# Side-chain substitutions in a minibinder against a Sen15 domain protein

The target was a tRNA-splicing endonuclease subunit Sen15 domain-containing protein from Debaryomycetaceae.

Target sequence: MTSTLPFTSSLIDQVRLNLIHYNLWTNVEKYESENILSGLPKEKLTNTDVDITKEWIIPRTLTDSKLSVLQINSFFKTITKLNNEVRPKRIILGIVNDDGTVVYYFVHDGITKPRQN

Starting binder sequence: EAEMRRRIRILLALLDPRGGNPFTQRLTEIRDERGRLIAADVEIRSVDNPDLGYRIHVPDPRELQ

Modelled complex:
């Protein structure tokens, strides 16, 4: 019964709780109308990160609409407005699966050539 | 390796271009010296505007859960 909560919080709240309780993020803020989260990771997210900075998270499910390049561009534009007109270097997709797990993907702004020579 | 492949499949399913938004996809698997799959990149690029694109990184599951 209590291991699953079918009438629990929204998708944004599920990802928010995952960031706070499983990943130990701090300063997690909910932007309800935009369906966006921001927060400060406990530690560097990747080996190439120089420091720990505010990150932006888009919660979604697999049954939501498919993502396109145009929709991702819209996410970056919206986040830029929320981030005092500073476009972030990346945003994070937080995908909630049917089993309640959350999988995260890093969406880097633009295509770089670290793998293309 | 099984979990990395699952996360890659989830991402590719999420990005399915059947919705009529024309973009290309390129998957690059990242392996260590022993051949183990440790990460992946999916590059997406607008067909109509090649300057508009993103690199989506699938991290090692142990880095962010």
């Amino acid at each position: 019964m209590t291991s699953t909560l079918p009438f629990t919080s929204s998708l944004i709240d599920q990802v928010r709780l995952n960031l706070i309780h499983y990943n130990l993020w701090t300063n997690v803020e909910k932007y309800e109308s935009e369906n966006i989260l921001s927060g400060l990771p406990k530690e560097k997210l990747t080996n190439t990160d120089v420091d720990i900075t505010k990150e932006w998270i888009i919660p979604r499910t697999l049954t939501d609409s498919k993502l396109s390049v145009l929709q991702i561009n819209s996410f970056f534009k919206t986040i830029t407005k929320l981030n005092n007109e500073v476009r972030p270097k990346r945003i994070i997709l937080g995908i909630v699966n049917d089993d309640g797990t959350v999988v995260y993907y890093f969406v880097h702004d633009g295509i770089t050539k670290p793998r293309q020579n | 390796e099984a979990e990395m492949r699952r996360r890659i499949r989830i991402l590719l399913a999420l990005l399915d271009p059947r919705g009529g938004n024309p973009f290309t996809q390129r998957l690059t698997e990242i392996r260590d010296e022993r051949g183990r799959l440790i990460a992946a990149d999916v590059e997406i690029r607008s067909v109509d505007n090649p300057d508009l694109g993103y690199r989506i990184h699938v991290p090692d599951p142990r880095e962010l859960q």

Every structure and binding effect described here was predicted by computation, not measured.

## Candidate 1: G53A, Y54F, E63V

Against the starting design, this variant was predicted to bind tighter. Binder F54 gave up tyrosine's hydrogen bonds to target N73 but stayed against the target's nonpolar V69, I72, F76 and V107. Binder A53 added a methyl against target I111. Where binder E63 had only grazed target L45, valine settled against L45 and F106. Better nonpolar contact plausibly outweighed the lost bonds, and this became the running best.

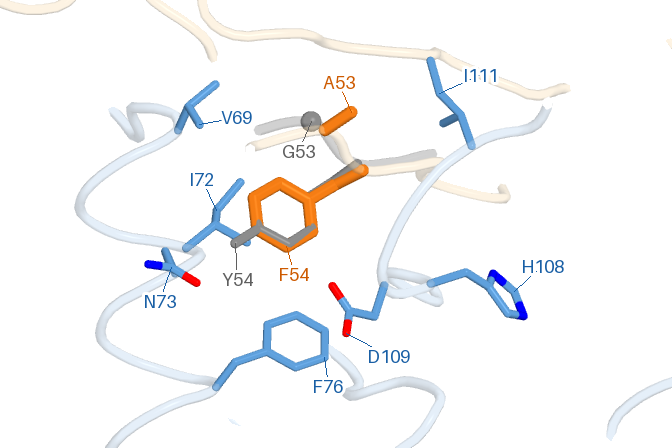
Y54F and G53A, with old side chains gray, new ones orange, and target residues including V69, N73, F76 and I111 blue. Throughout, dashed lines are the polar contacts of just the one model drawn; the text goes by what most predictions agree on, which may be fewer bonds.

## Candidate 2: N21D, I44L, L64M

Affinity was estimated to be close to that of the running best, which stayed in place. Binder N21 had simply touched target L70, whereas aspartate hydrogen-bonded to target S68 and the backbone of V69 and L70. Binder L44 still met target V69, and methionine added target L45 to the leucine's contacts at position 64. The extra contacts brought no clear net gain.

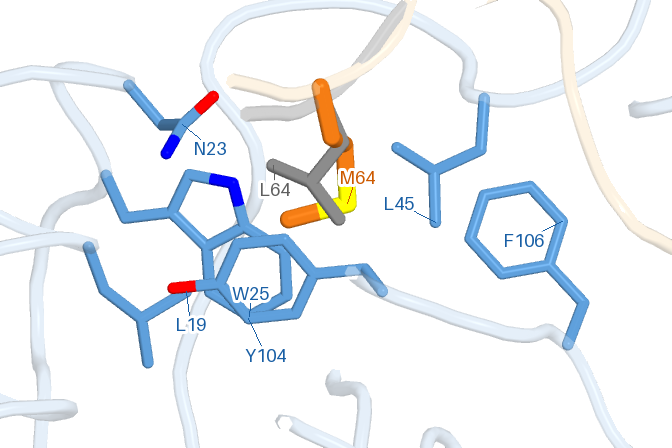
L64M among target N23, W25, L45, Y104 and F106.

## Candidate 3: R7W, S46F, Q65A

Introducing these substitutions weakened predicted binding, and they were dropped. Binder W7 kept arginine's contacts, and binder F46 reached target L70 as well as V69. At the binder's tail, however, A65 lost glutamine's backbone hydrogen bonds to target N18 and N23, and binder V63 left target F106. A loosened tail may explain the decline.

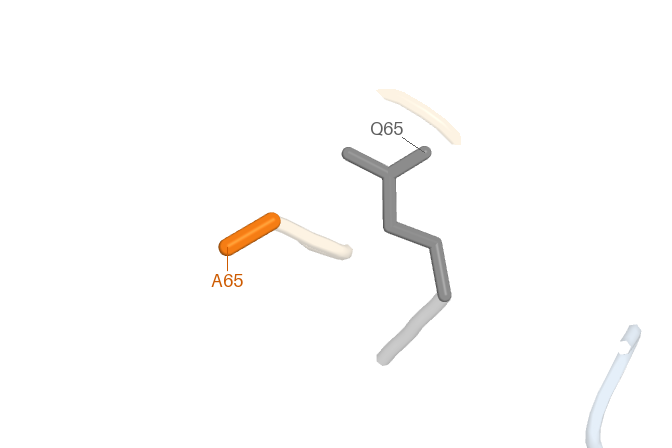
Q65A, with the old binder laid onto the new pose and no target residue near enough to draw.

## Candidate 4: L14M, L15R, L52I

This change hurt modelled binding badly and was discarded. Binder M14 traded target L62 for L67 and Y105, while binder R15 remained peripheral and I52 kept leucine's partners. Nearby, binder A13 and D16 lost backbone hydrogen bonds to target K66 and L67, suggesting that the end of the binder's helix had been unsettled.

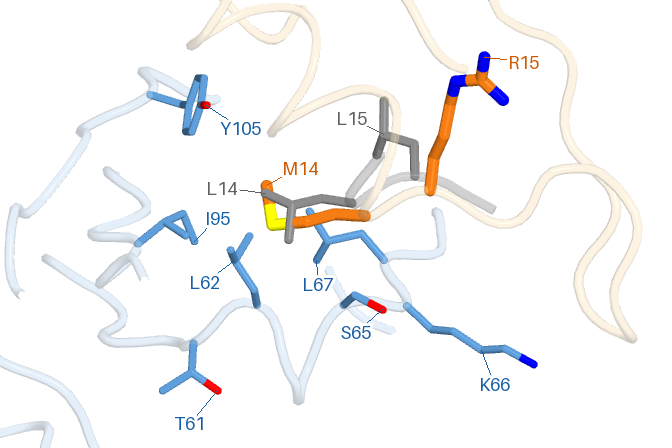
L14M and L15R near target L62, S65, K66, L67 and I95.

## Candidate 5: R7D, I10V, L14T

This variant was predicted to bind more weakly than the running best and was set aside. Binder D7 preserved arginine's contacts. Valine at position 10 shifted from target Y105 to L62 and I95, which threonine at position 14 abandoned for target L67. Smaller side chains may have filled this nonpolar surface less well, though the charge reversal could also have mattered.

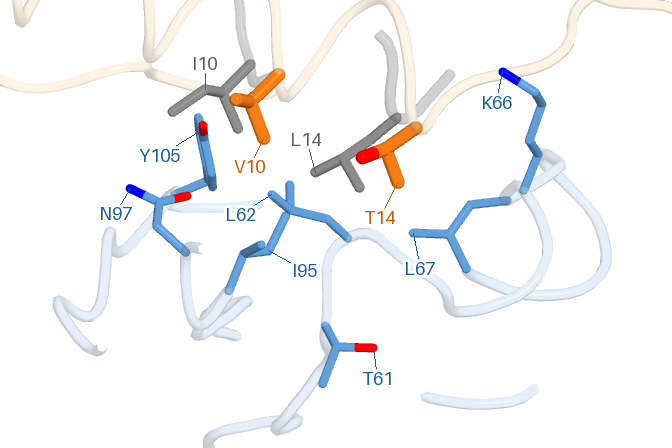
L14T and I10V beside target L62, L67, I95 and Y105.

## Candidate 6: G19N, S46P, V63P

Estimated affinity fell far below that of the running best, so nothing was kept. Binder position 19 stayed off the interface. Binder P46 still touched target V69, but proline lacks a backbone NH and may have disturbed its strand. Binder P63 lost valine's hold on target L45 and F106, and neighbouring L64 slipped off target N23 and W25.

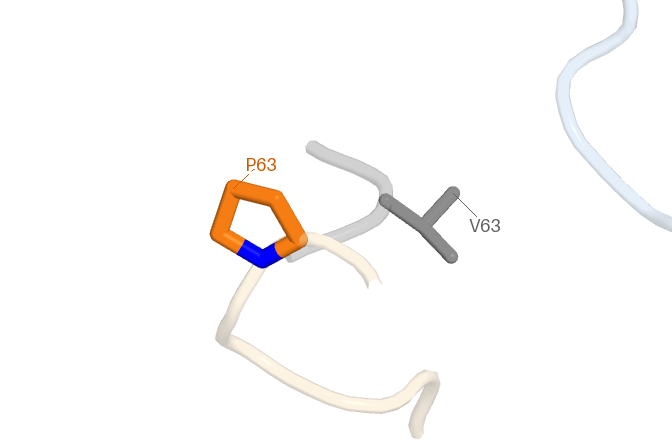
V63P, with the old binder overlaid on the new pose and no target residue within drawing range.

## Candidate 7: F23P, L52K, V58L

With these substitutions, computed binding weakened sharply, and the running best stood. Binder F23 had covered target S68 and V69, but proline made no lasting contact. Binder K52 only brushed target V69 and N73, where leucine had rested, while binder L58 stayed on target Y105. Uncovering target V69 and putting proline in a strand were both plausible costs.

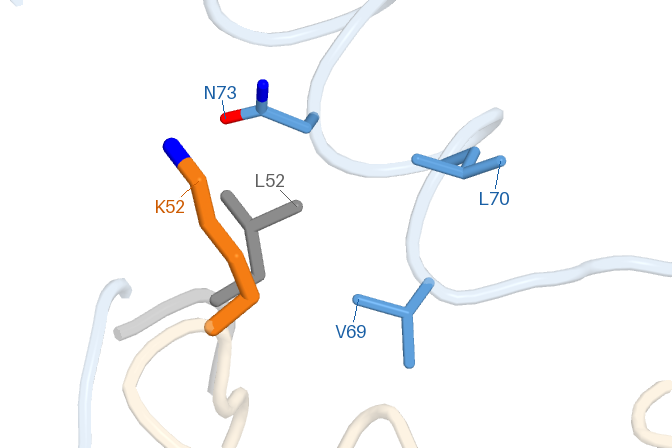
L52K beside target V69, L70 and N73.

## Candidate 8: N21D, N49H, L64M

The change helped predicted binding and became the running best. Binder D21 added contact with target S68 and a hydrogen bond to the backbone of L70. Binder H49 leaned on target L70, where asparagine had made no stable contact, and binder M64 again reached target L45.

Candidate 2 had shared N21D and L64M, so the difference lay in adding N49H, keeping binder I44, or both.

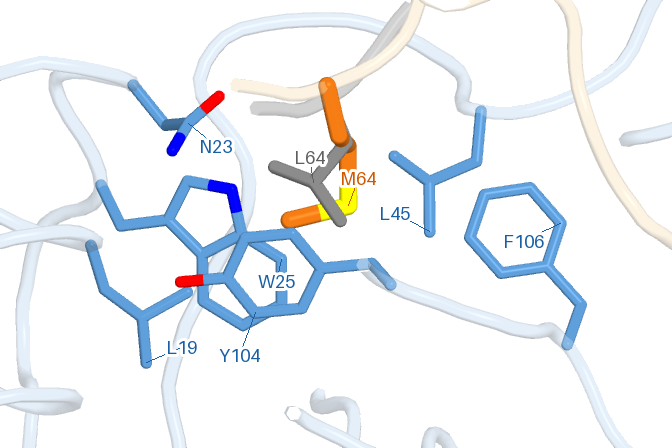
L64M with target L19, N23, W25, L45, Y104 and F106.

## Candidate 9: E1S, D60P, R62H

Compared with the running best, this variant was modelled as binding tighter, and it was carried forward. None of these binder positions consistently touched the target before or after, and binder R55 lost a backbone hydrogen bond to target H108. The contacts did not explain the gain; stiffening of the tail by proline was one possibility.

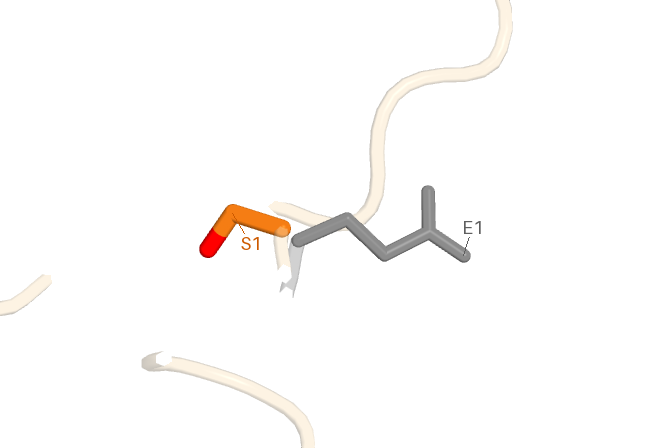
E1S, with no target residue close enough to show.

## Candidate 10: D16N, E43D, V58N

Affinity was estimated to be lower than that of the running best, which was retained. Each new side chain kept its predecessor's partners, but binder N58 placed a polar amide against the ring of target Y105. Binder L11, V63 and M64 lost interactions with target Y105, F106 and N23, respectively. New polar links, including a salt bridge from binder D41 to target R115, apparently did not compensate.

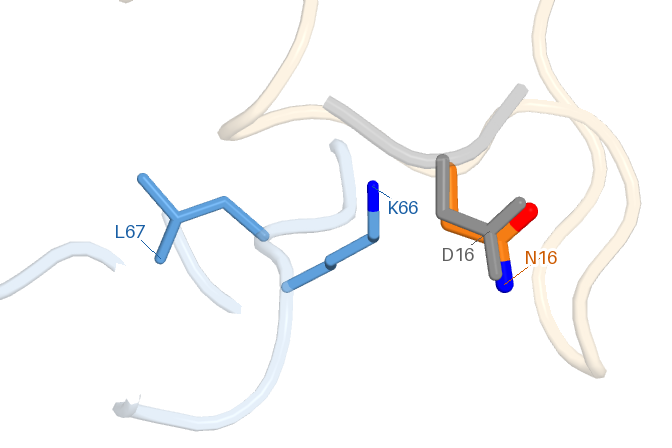
D16N next to target K66 and L67.

## Candidate 11: L14M, L15M, I56V

Introducing these left predicted binding about the same, and they were not adopted. Binder M14 kept target L62 and I95 and added Y105. Binder M15 remained marginal, and V56 still met target V107. These swaps preserved nonpolar character, and the result suggested that L14M alone was unlikely to explain candidate 4.

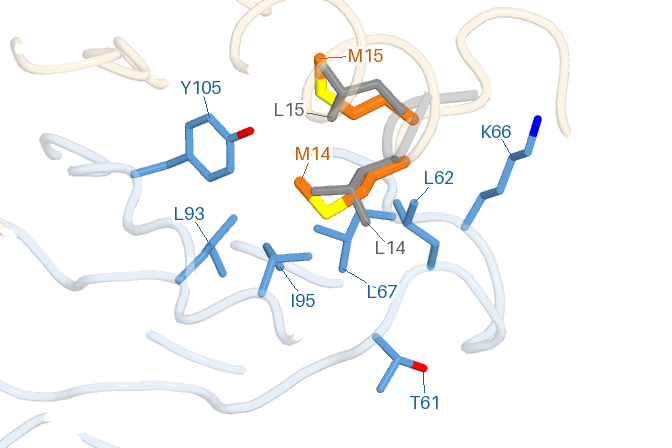
L14M and L15M near target L62, K66, L67, I95 and Y105.

## Candidate 12: F23M, I44V, V58Y

This set hurt computed binding and was dropped. Binder M23 and V44 kept the earlier contacts around target V69, while the larger Y58 reached target V103 as well as Y105. Binder I10 lost target Y105, and binder R6 lost target D99 and T101. Tyrosine may have crowded the helix, a cost that new tail contacts seemingly failed to repay.

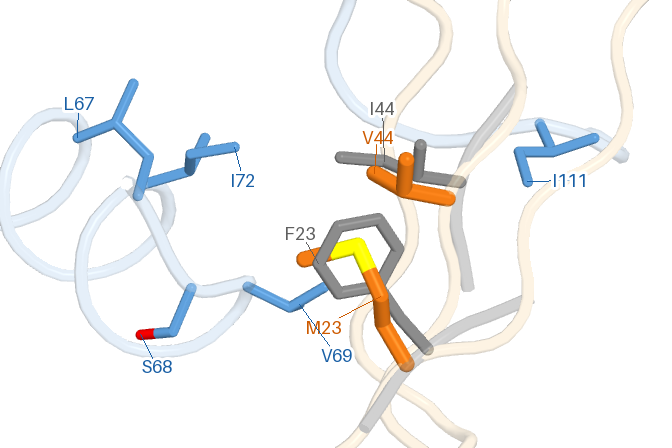
F23M and I44V beside target S68, V69 and I72.

## Candidate 13: A13D, D21Y, M64E

This variant was expected to bind more weakly than the running best and was not kept. Binder D13 preserved the backbone bond to target K66. Binder Y21 still touched target L70 but lost aspartate's hydrogen bonds, and binder E64 lost all of methionine's contacts. A carboxylate is costly to bury, which probably made it a poor match for target W25, L45, Y104 and F106.

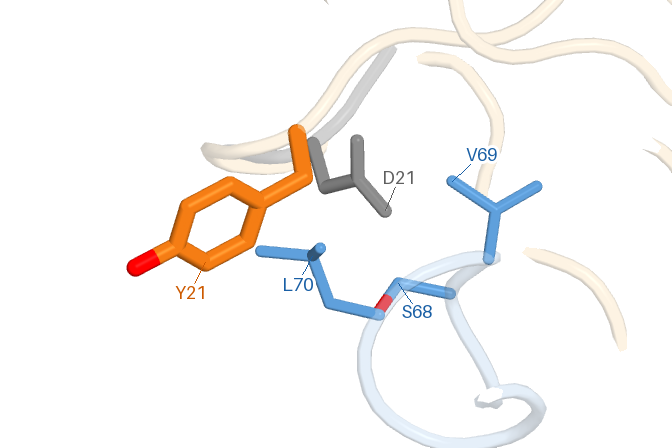
D21Y beside target S68, V69 and L70.

## Candidate 14: R6E, F23H, R55K

Estimated affinity stayed near that of the running best, which remained unchanged. Binder E6 lost arginine's salt bridge to target D99 and hydrogen bond to T101. Binder H23 kept target V69 but not S68, and binder K55 kept backbone pairing with target H108 but not G110. The salt bridge therefore seemed less important than its appearance suggested.

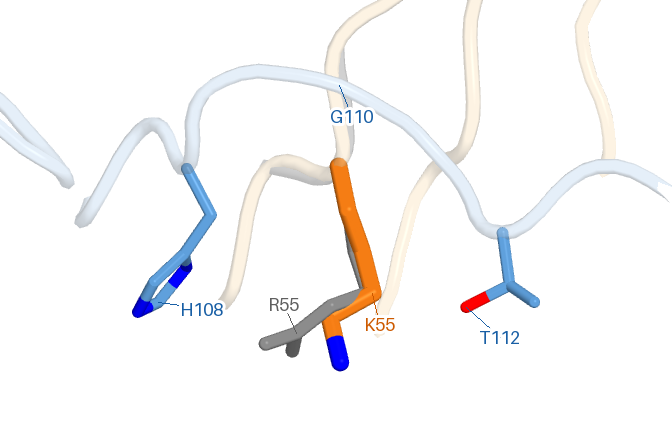
R55K near target H108, G110 and T112.

## Candidate 15: R6K, H49R, H57R

With these substitutions, modelled binding held about level, and none was retained. Binder K6 also lost the links to target D99 and T101, while binder R49 only skimmed target L70, where histidine had rested. Binder R57 kept histidine's packing and backbone pairing with target F106. Such pairing uses main-chain atoms, so it can survive a new side chain.

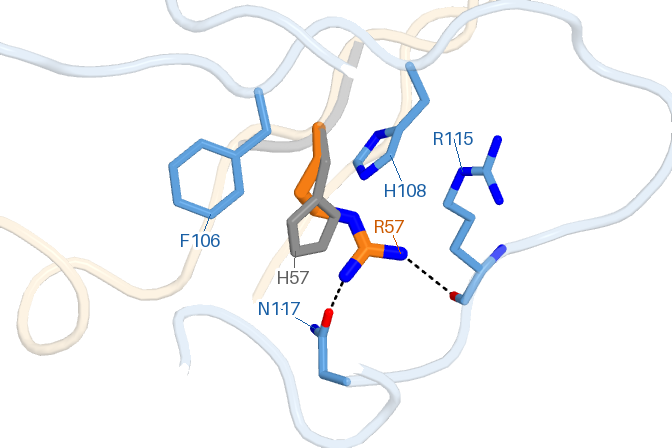
H57R with target F106, H108, R115 and N117.

## Candidate 16: A13D, L14F, A53N

The change was neutral for predicted binding and was not carried forward. Binder D13 again kept its backbone bond, making it a less likely culprit in candidate 13. Binder F14 held target I95 while exchanging L62 for R60 and L67. Binder N53 added a hydrogen bond to the backbone of target I111, but binder I10 and L11 lost interactions with target Y105. Gains and losses may have cancelled.

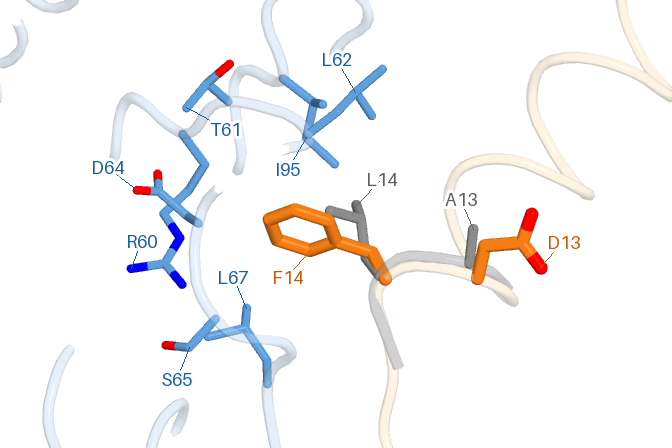
L14F and A13D near target R60, L62, L67 and I95.

## Candidate 17: A53G, R55Y, M64R

This variant was computed to bind more weakly, so the running best stayed. Binder G53 lost alanine's contact with target I111, and binder Y55 gained target T112 but lost backbone pairing with G110. Binder R64 left methionine's aromatic surroundings and merely grazed target E43, K44 and L45. Neither charge seemed to suit position 64, although neither was tested alone.

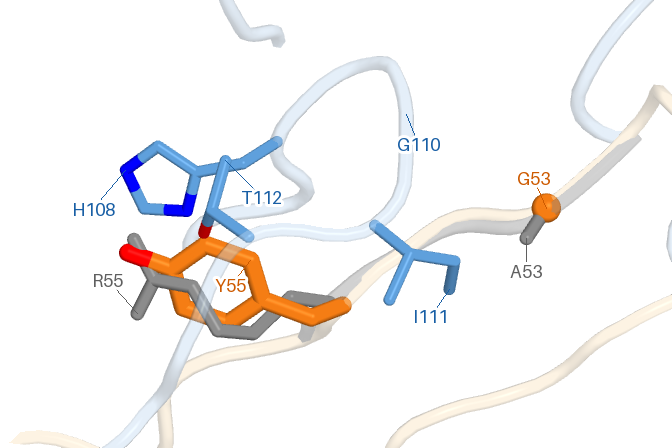
R55Y and A53G alongside target H108, G110, I111 and T112.

## Candidate 18: D16V, E43H, I56V

Affinity was estimated to be similar to that of the running best, and the set was passed over. Binder V16 stayed against target K66 but lost the backbone bond to L67. Binder H43 left target I111, while binder V56 kept target V107. The lost contacts were perhaps minor, or offset by binder R18 newly meeting target K66.

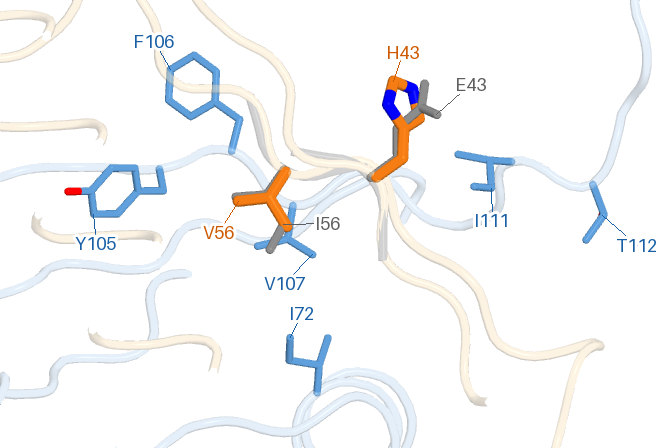
I56V and E43H near target I72, V107 and I111.

## Candidate 19: D21E, A53E, M64Q

Introducing these weakened predicted binding, and they were dropped. Binder E21 kept aspartate's hydrogen bonds, and binder E53 still met target G110 and I111. Binder Q64, however, held none of methionine's contacts, and neighbouring V63 lost target L45 and F106. Even an uncharged polar residue appeared to release the tail, though the added glutamates may have contributed.

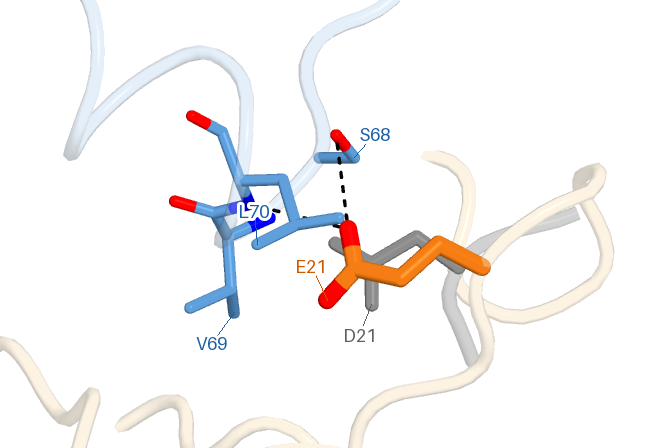
D21E beside target S68, V69 and L70.

## The final design

The overall best was candidate 9, which combined G53A, Y54F, E63V, N21D, N49H, L64M, E1S, D60P and R62H. It was predicted to bind far better than the start, with a confidently modelled interface.

Final binder sequence: SAEMRRRIRILLALLDPRGGDPFTQRLTEIRDERGRLIAADVEIRSVDHPDLAFRIHVPPPHVMQ

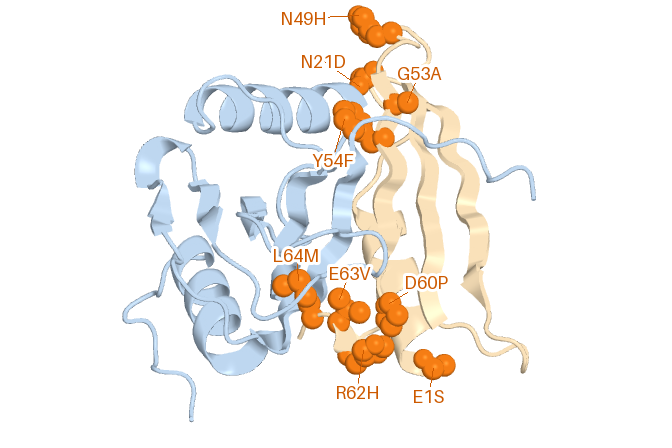
The whole final complex, with the target pale blue, the binder pale orange, and side chains that differ from the start as orange spheres.

## What this target wants from a binder

The predictions favored a binder strand, positions 53 to 57, paired by its backbone with target F106, H108 and G110. From that strand, binder F54 covered target V69, I72, F76 and V107. They also favored nonpolar helix residues at binder positions 10, 11 and 14, facing target L62, I95 and Y105, and a nonpolar tail, with binder V63 and M64 on the patch formed by target W25, L45, Y104 and F106. Around target S68 to L70, the preferred design placed a hydrogen-bond acceptor at binder position 21 and rings at 23 and 49.

The predictions disfavored sets containing polar or charged residues at binder position 64, proline at 23, 46 or 63, or replacements for V58. Sets with arginine at 15 or lysine at 52 also fared badly, whereas the salt bridge from binder R6 appeared dispensable. Because substitutions always came in groups, each of these single-position preferences remained an inference.